Q: The target is a cystatin domain-containing protein from Deuterostomia: MATKQKTGGMNEPQKADDEVQGYVDQVKSSVEEAIGRKVEKFEAKLYASQLVNGINYFVKVDTGDGKFVHVRLHKTFQGEVTFNSCQDGKTETEELKYF

The starting minibinder is: GVFDSRKFKTPTDAADFLLYVAAVGEPDITEEELRREFRAVVRMVRRGARREFLEKFRRKIEREERIYGAEGDELAARRLRILRRAVEELLQ

Folding the sequences together gives this model.
Amino acid sequence: MATKQKTGGMNEPQKADDEVQGYVDQVKSSVEEAIGRKVEKFEAKLYASQLVNGINYFVKVDTGDGKFVHVRLHKTFQGEVTFNSCQDGKTETEELKYF
Amino acid sequence: GVFDSRKFKTPTDAADFLLYVAAVGEPDITEEELRREFRAVVRMVRRGARREFLEKFRRKIEREERIYGAEGDELAARRLRILRRAVEELLQ
Repeated sequence: MATKQKTGGMNEPQKADDEVQGYVDQVKSSVEEAIGRKVEKFEAKLYASQLVNGINYFVKVDTGDGKFVHVRLHKTFQGEVTFNSCQDGKTETEELKYF
Repeated sequence: GVFDSRKFKTPTDAADFLLYVAAVGEPDITEEELRREFRAVVRMVRRGARREFLEKFRRKIEREERIYGAEGDELAARRLRILRRAVEELLQ
């Protein structure tokens, strides 16, 4: 074996819940900085996860006016959440993919 | 031990770590040890919330089983199956 570390693939998307909403709320200001605007609506709709050392979350977030952002964040097994990156300019139906 | 419940803020965090251990694997974790740590995680959950917690955890296990099974990782798949069966035993 060349390495000891492995990760799971990204799971299929599912409906966001209050837990996932809590995670994206913690990174909202980082998202706003990345997209260059403040948003009043920040509602997680769908998410997918990836088992790593911790959990990666890929979250479709409704920012209002038919505009969506896909957000990637990491949560440690001790519950610490950090922003990774996001993709602006998404539509409601656009598929949530690994990035 | 490896699974000191005091290290985790919530049962969800502990369960996610247990899932990671099963999937990524310490080379020598036994079925007995895996089941013991699973029961420790369940004890963190208030009795009235256990069914919902277990159903959510089962779905997480099933998703990882599909991923590791598709990759042909028999050890990960076997350990994930052990966890899923342990969950199902408590849901019966």

Where do they meet?

A: Binder helix 1 lies against the target's L51, V52, N53, I55, K75 and F77, while helix 3 runs along the target's N-terminal stretch, from K6 to E19. All structures and binding outcomes here are computed, not measured.

Q: Binder F17, in helix 1, rests against target F77. With F17L, would the complex be more or less stable?

A: Less stable, by prediction. Leucine still reaches F77, but the pose shifts and binder D13, V24 and I67 lose contacts. The aromatic ring may help seat the helix.

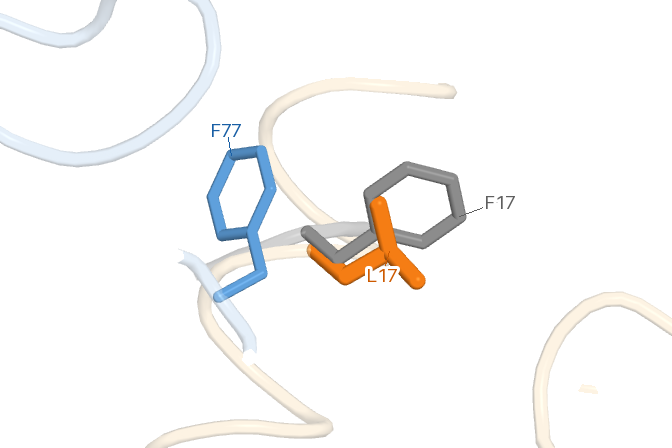
F17L beside target F77, with the old side chain gray, the new one orange and target residues blue. Each close-up shows one of several predicted models, with close polar atoms joined by dashes; the description keeps to bonds found in a majority of the models.

Q: Binder I67, in helix 3, touches target G8, G9 and N11. Suppose I67T were introduced. What would happen to binding?

A: It is predicted to improve, making this the running best. Threonine keeps the G9 contact, and binder K60 gains a salt bridge to target E19. A smaller, polar side chain may suit this glycine-rich loop.

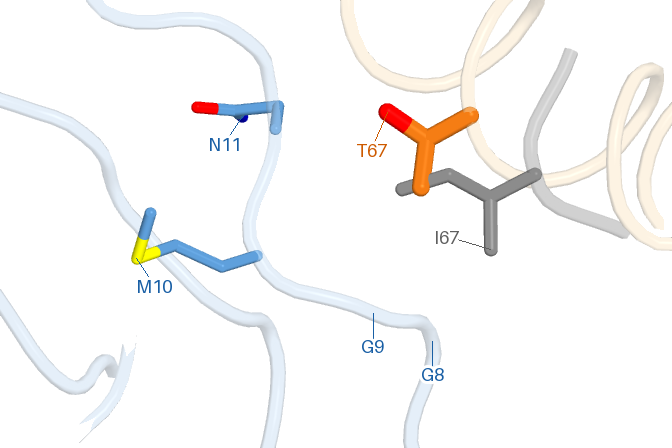
I67T beside target G8, G9, M10 and N11.

Q: Binder Y20, in helix 1, meets target V52, N53 and F77. Which direction does binding move with Y20H?

A: Downward, in the model. Histidine keeps F77 and hydrogen-bonds to the V52 backbone, but that apparently cannot replace the larger ring's packing against V52 and N53.

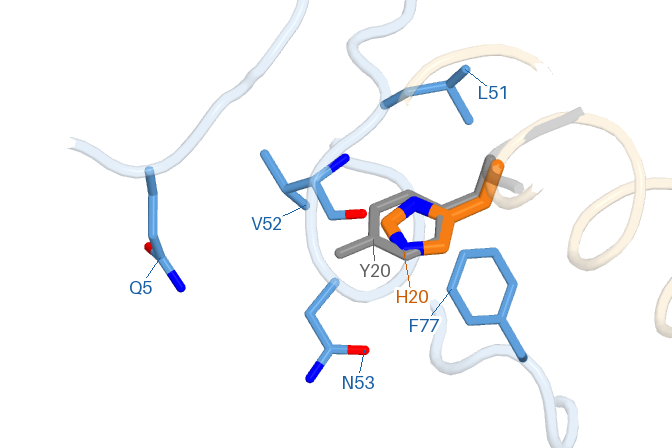
Y20H with target Q5, L51, V52, N53 and F77.

Q: Binder loop residue F8 touches target F77, and K60 in helix 3 pairs with target E19. Does F8N with K60L improve on the running best?

A: No, predicted binding declines sharply. Asparagine only grazes target F77 and Q78, and neither binder L60 nor K56 pairs with E19. Lost aromatic packing and lost charge pairing could both contribute.

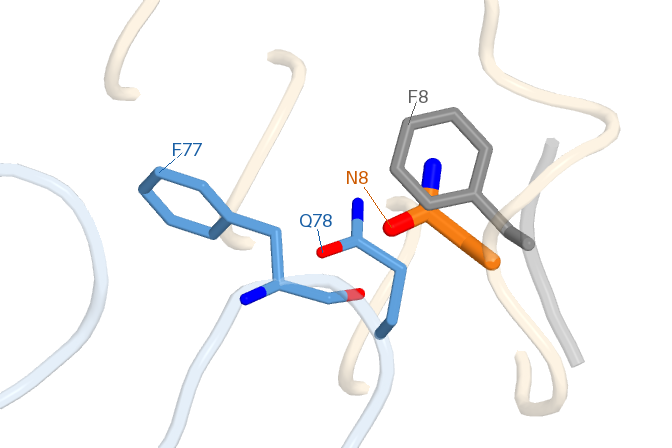
F8N near target F77 and Q78.

Q: In binder helix 3, E64 hydrogen-bonds to target N11 and touches L51, while Y68 lies against target G8 and bonds to its backbone. How do E64Q and Y68F together alter the interaction?

A: The modelled interaction is enhanced, and both are carried forward. Glutamine keeps glutamate's contacts, phenylalanine stays on G8 without the hydrogen bond, and the binder's A23 backbone gains a bond to target K6. This trial alone cannot say which substitution helps.

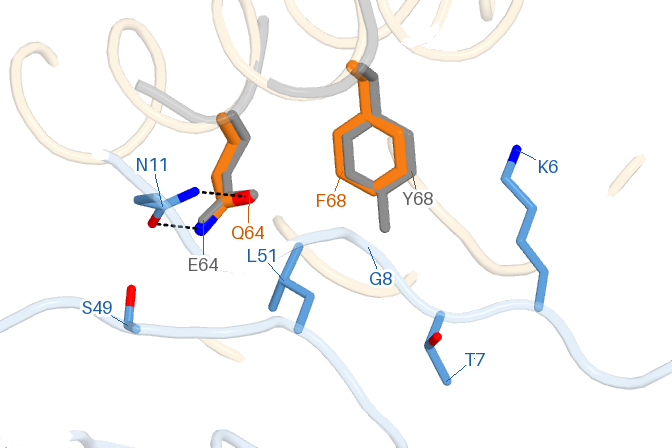
Y68F and E64Q with target K6, T7, G8, N11, S49 and L51.

Q: Binder F17 touches target F77, and binder T67 now contacts target G9 and hydrogen-bonds to N11. Would F17Y with T67Q make a stronger or weaker binder?

A: Weaker, by prediction. The F77 and G9 contacts persist, but glutamine lacks the N11 bond. That loss or tyrosine's added hydroxyl could be responsible.

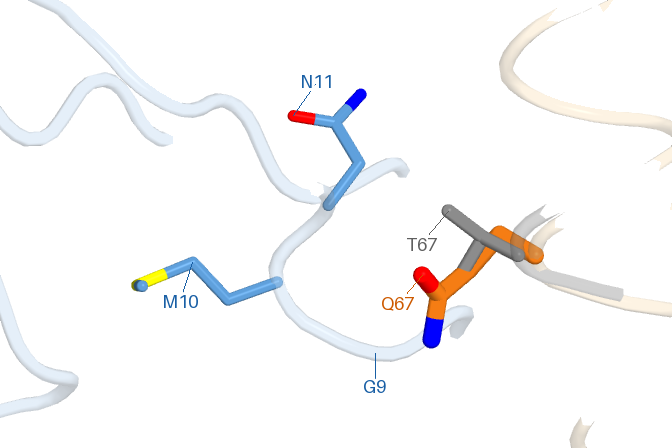
T67Q beside target G9, M10 and N11.

Q: Binder P27 sits in a loop without lasting target contact. Would P27V make the complex more or less stable?

A: About equally stable in the model, so proline stays. Valine does not engage the target either, which probably explains the indifference.

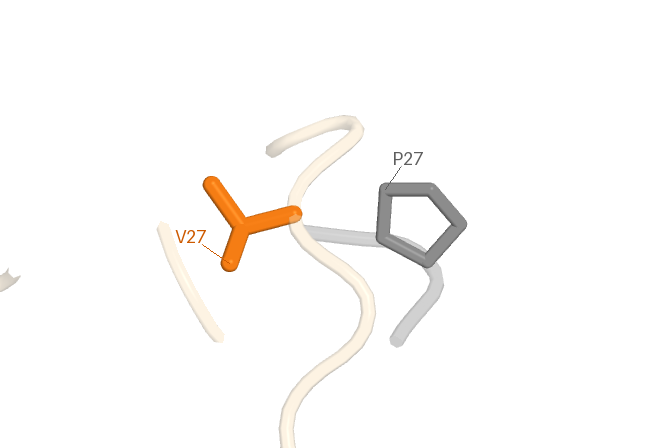
P27V, with the old binder laid onto the new pose and no target residue close enough to draw.

Q: Binder K56, in helix 3, forms salt bridges with target D17 and E19. What would happen with K56D?

A: Binding is expected to weaken. Aspartate loses those bridges, and its negative charge is probably unwelcome beside this acidic patch.

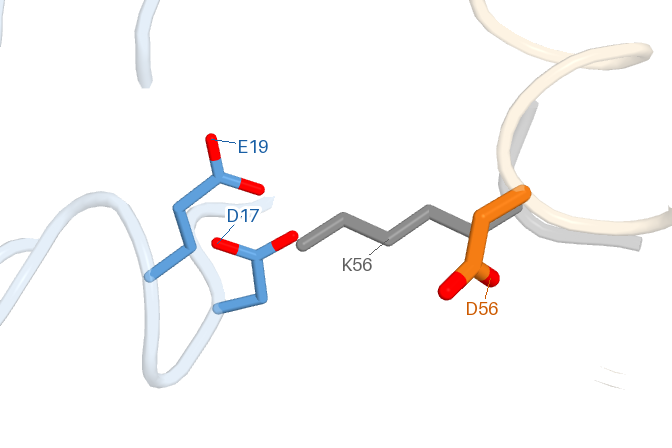
K56D with target D17 and E19.

Q: Binder F8 touches target F77, while binder Q64 bonds to target N11 and touches L51. Which way does binding move with F8A plus Q64F?

A: Downward, as computed. The new phenylalanine spreads over target N11, S49, Q50 and L51 but gives up the hydrogen bond, and alanine hardly reaches F77. The added packing seems not to cover the losses.

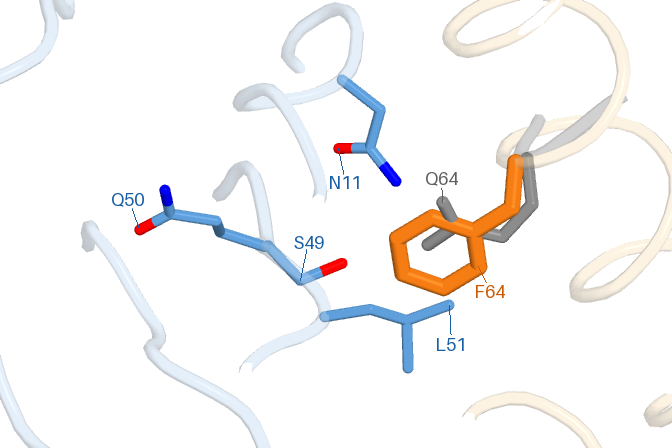
Q64F with target N11, S49, Q50 and L51.

Q: Binder R6 has no regular target contact, while F8 in the same loop meets target F77. Does R6E with F8V bind better than the running best?

A: No, predicted binding falls steeply. Glutamate finds no partner, valine only brushes F77, and binder Q64 and T67 lose their bonds to target N11. Valine may be too short, though the charge reversal could also matter.

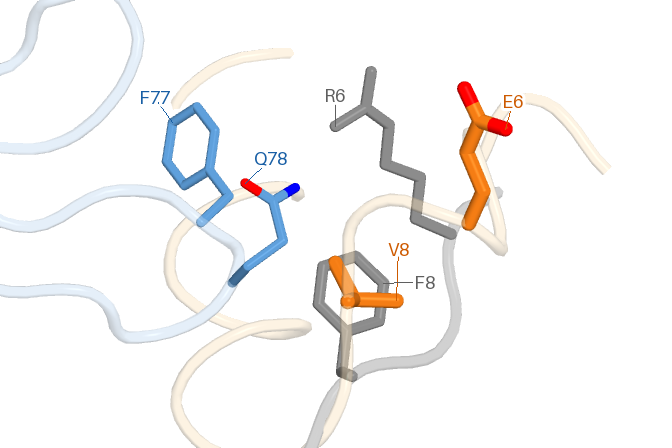
F8V and R6E with target F77 and Q78.

Q: Binder D16, in helix 1, pairs with target K75, lies near E19 and touches I55. Like binder F8, it also contacts target F77. How do F8P and D16K alter the interaction?

A: The predicted interaction is greatly diminished. No reliable arrangement emerges, so new contacts cannot be read. Removing the ring and placing a positive charge beside K75 are both plausible causes.

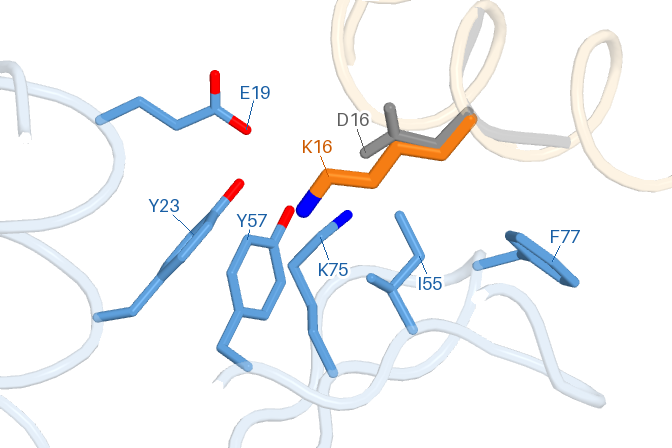
D16K laid onto the earlier design's pose, with target E19, Y23, I55, Y57, K75 and F77.

Q: Binder A76, in helix 4, just grazes target K6. Would you call the A76Q version stronger or weaker?

A: Weaker, in the model. Glutamine makes no lasting contact, and K6 loses its links to binder A23 and D73. The longer side chain may disturb that lysine's placement.

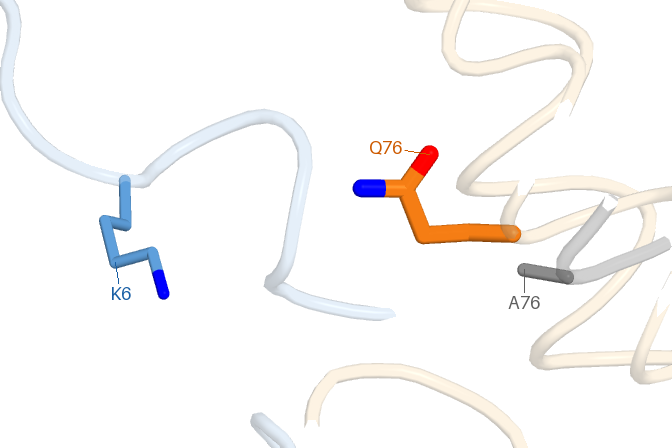
A76Q near target K6.

Q: Binder V24, in helix 1, also touches target K6. With V24L, is the complex more or less stable?

A: More stable, by prediction, and V24L joins the running best. Leucine keeps K6 and extends to target T7 and L51, probably filling space that valine cannot reach.

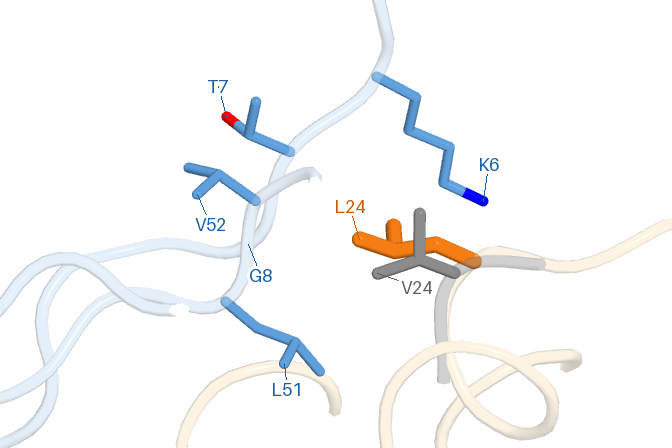
V24L with target K6, T7, G8, L51 and V52.

Q: Binder loop residue D4 has no consistent target partner. Suppose D4A were introduced. What would happen?

A: Little change in binding is predicted, and it is not kept. Alanine likewise stays clear of the target, so this charge seems dispensable.

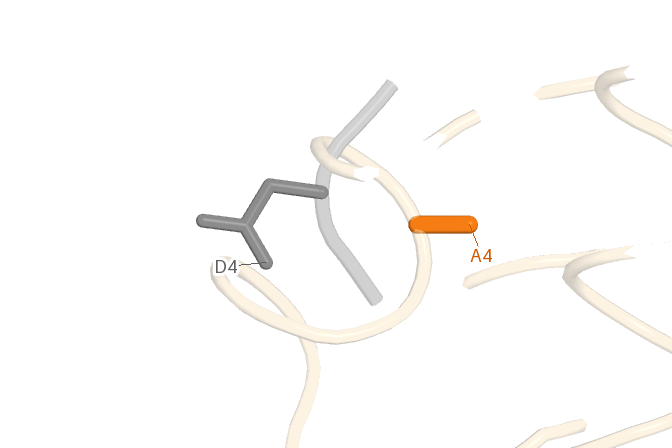
D4A, with the old binder laid onto the new pose and no target residue near enough to show.

Q: Binder Y20 still lies against target V52, N53 and F77. Where does Y20L take binding?

A: Far downward, as modelled. Leucine retains only F77. As with histidine, packing against V52 and N53 disappears, suggesting that spanning these loops takes a large ring.

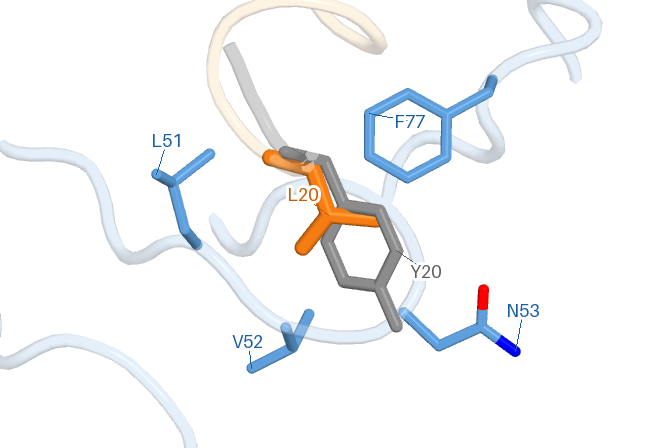
Y20L with target L51, V52, N53 and F77.

Q: Binder D16 pairs with target K75 and touches I55 and F77. Does D16S improve on the running best?

A: No, computed binding declines. Serine keeps only F77. The salt bridge and I55 contact apparently outweigh any repulsion between aspartate and nearby target E19.

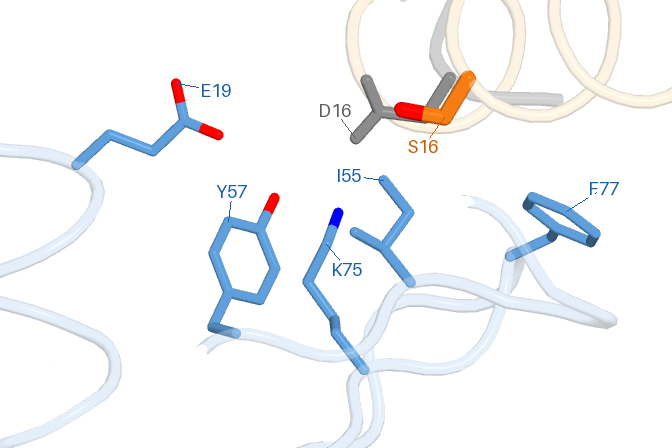
D16S with target E19, I55, Y57, K75 and F77.

Q: Binder L24 touches target K6, T7 and L51, and binder Q64 engages target N11 and L51. How do L24K and Q64A alter the interaction?

A: It is predicted to be greatly diminished. Lysine touches L51 and bonds to its backbone but leaves K6 and T7, alanine loses hold of the target, and binder F68 comes off target G8. Repulsion from K6 and the shortened side chain at 64 may both contribute.

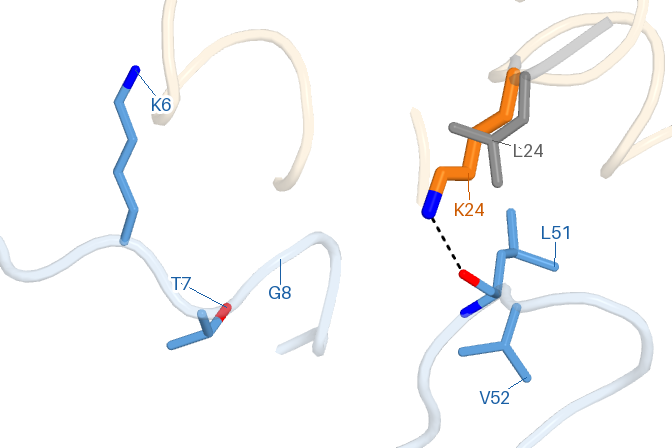
L24K with target K6, T7, G8, L51 and V52.

Q: Binder Q64 hydrogen-bonds to target N11 and touches L51. Would Q64E, restoring the starting residue, give a stronger or weaker binder?

A: Neither; predicted binding is comparable, and glutamine stays. Glutamate makes the same contacts. This suggests that Y68F drives the earlier paired gain, although it is never tried alone.

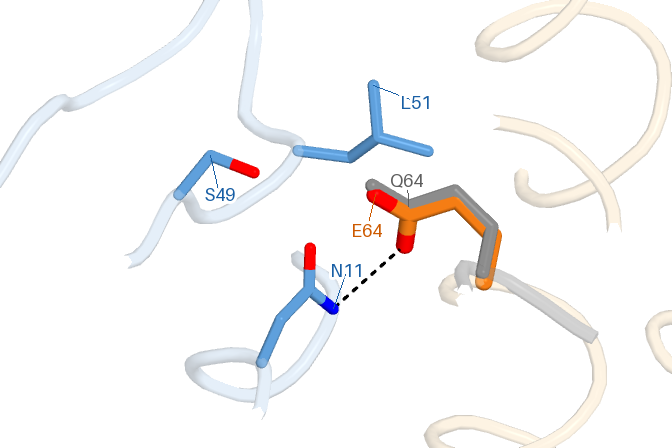
Q64E with target N11, S49 and L51.

Q: Which design is best overall?

A: The one carrying V24L, E64Q, I67T and Y68F, which is predicted to bind far better than the start, with a confidently modelled interface: GVFDSRKFKTPTDAADFLLYVAALGEPDITEEELRREFRAVVRMVRRGARREFLEKFRRKIERQERTFGAEGDELAARRLRILRRAVEELLQ

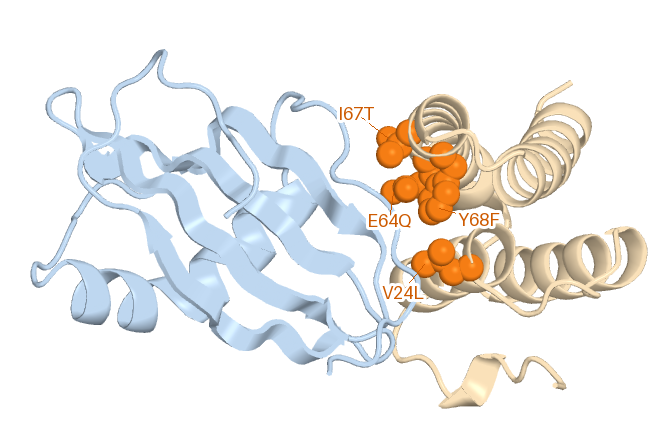
The whole final complex, with the target pale blue, the binder pale orange and side chains that differ from the start as orange spheres.

Q: What does this target want from a binder?

A: The predictions favor aromatic rings around target F77: binder F17, Y20 and probably F8, though F8 is only ever changed alongside another residue. They favor leucine at binder 24 to reach target T7 and L51. Along the target's G8 to N11 loop, they favor a small polar threonine at binder 67, probably phenylalanine at 68, and either glutamine or glutamate at 64 to bond with N11.

They also favor complementary charges, with binder D16 facing target K75, and binder K56 and probably K60 facing the acidic patch around target E19. The changes to avoid are shrinking the aromatic side chains, removing or reversing those charges, and adding bulk at binder 76 beside target K6. The substitutions at binder loop positions 4 and 27, away from the interface, make little predicted difference.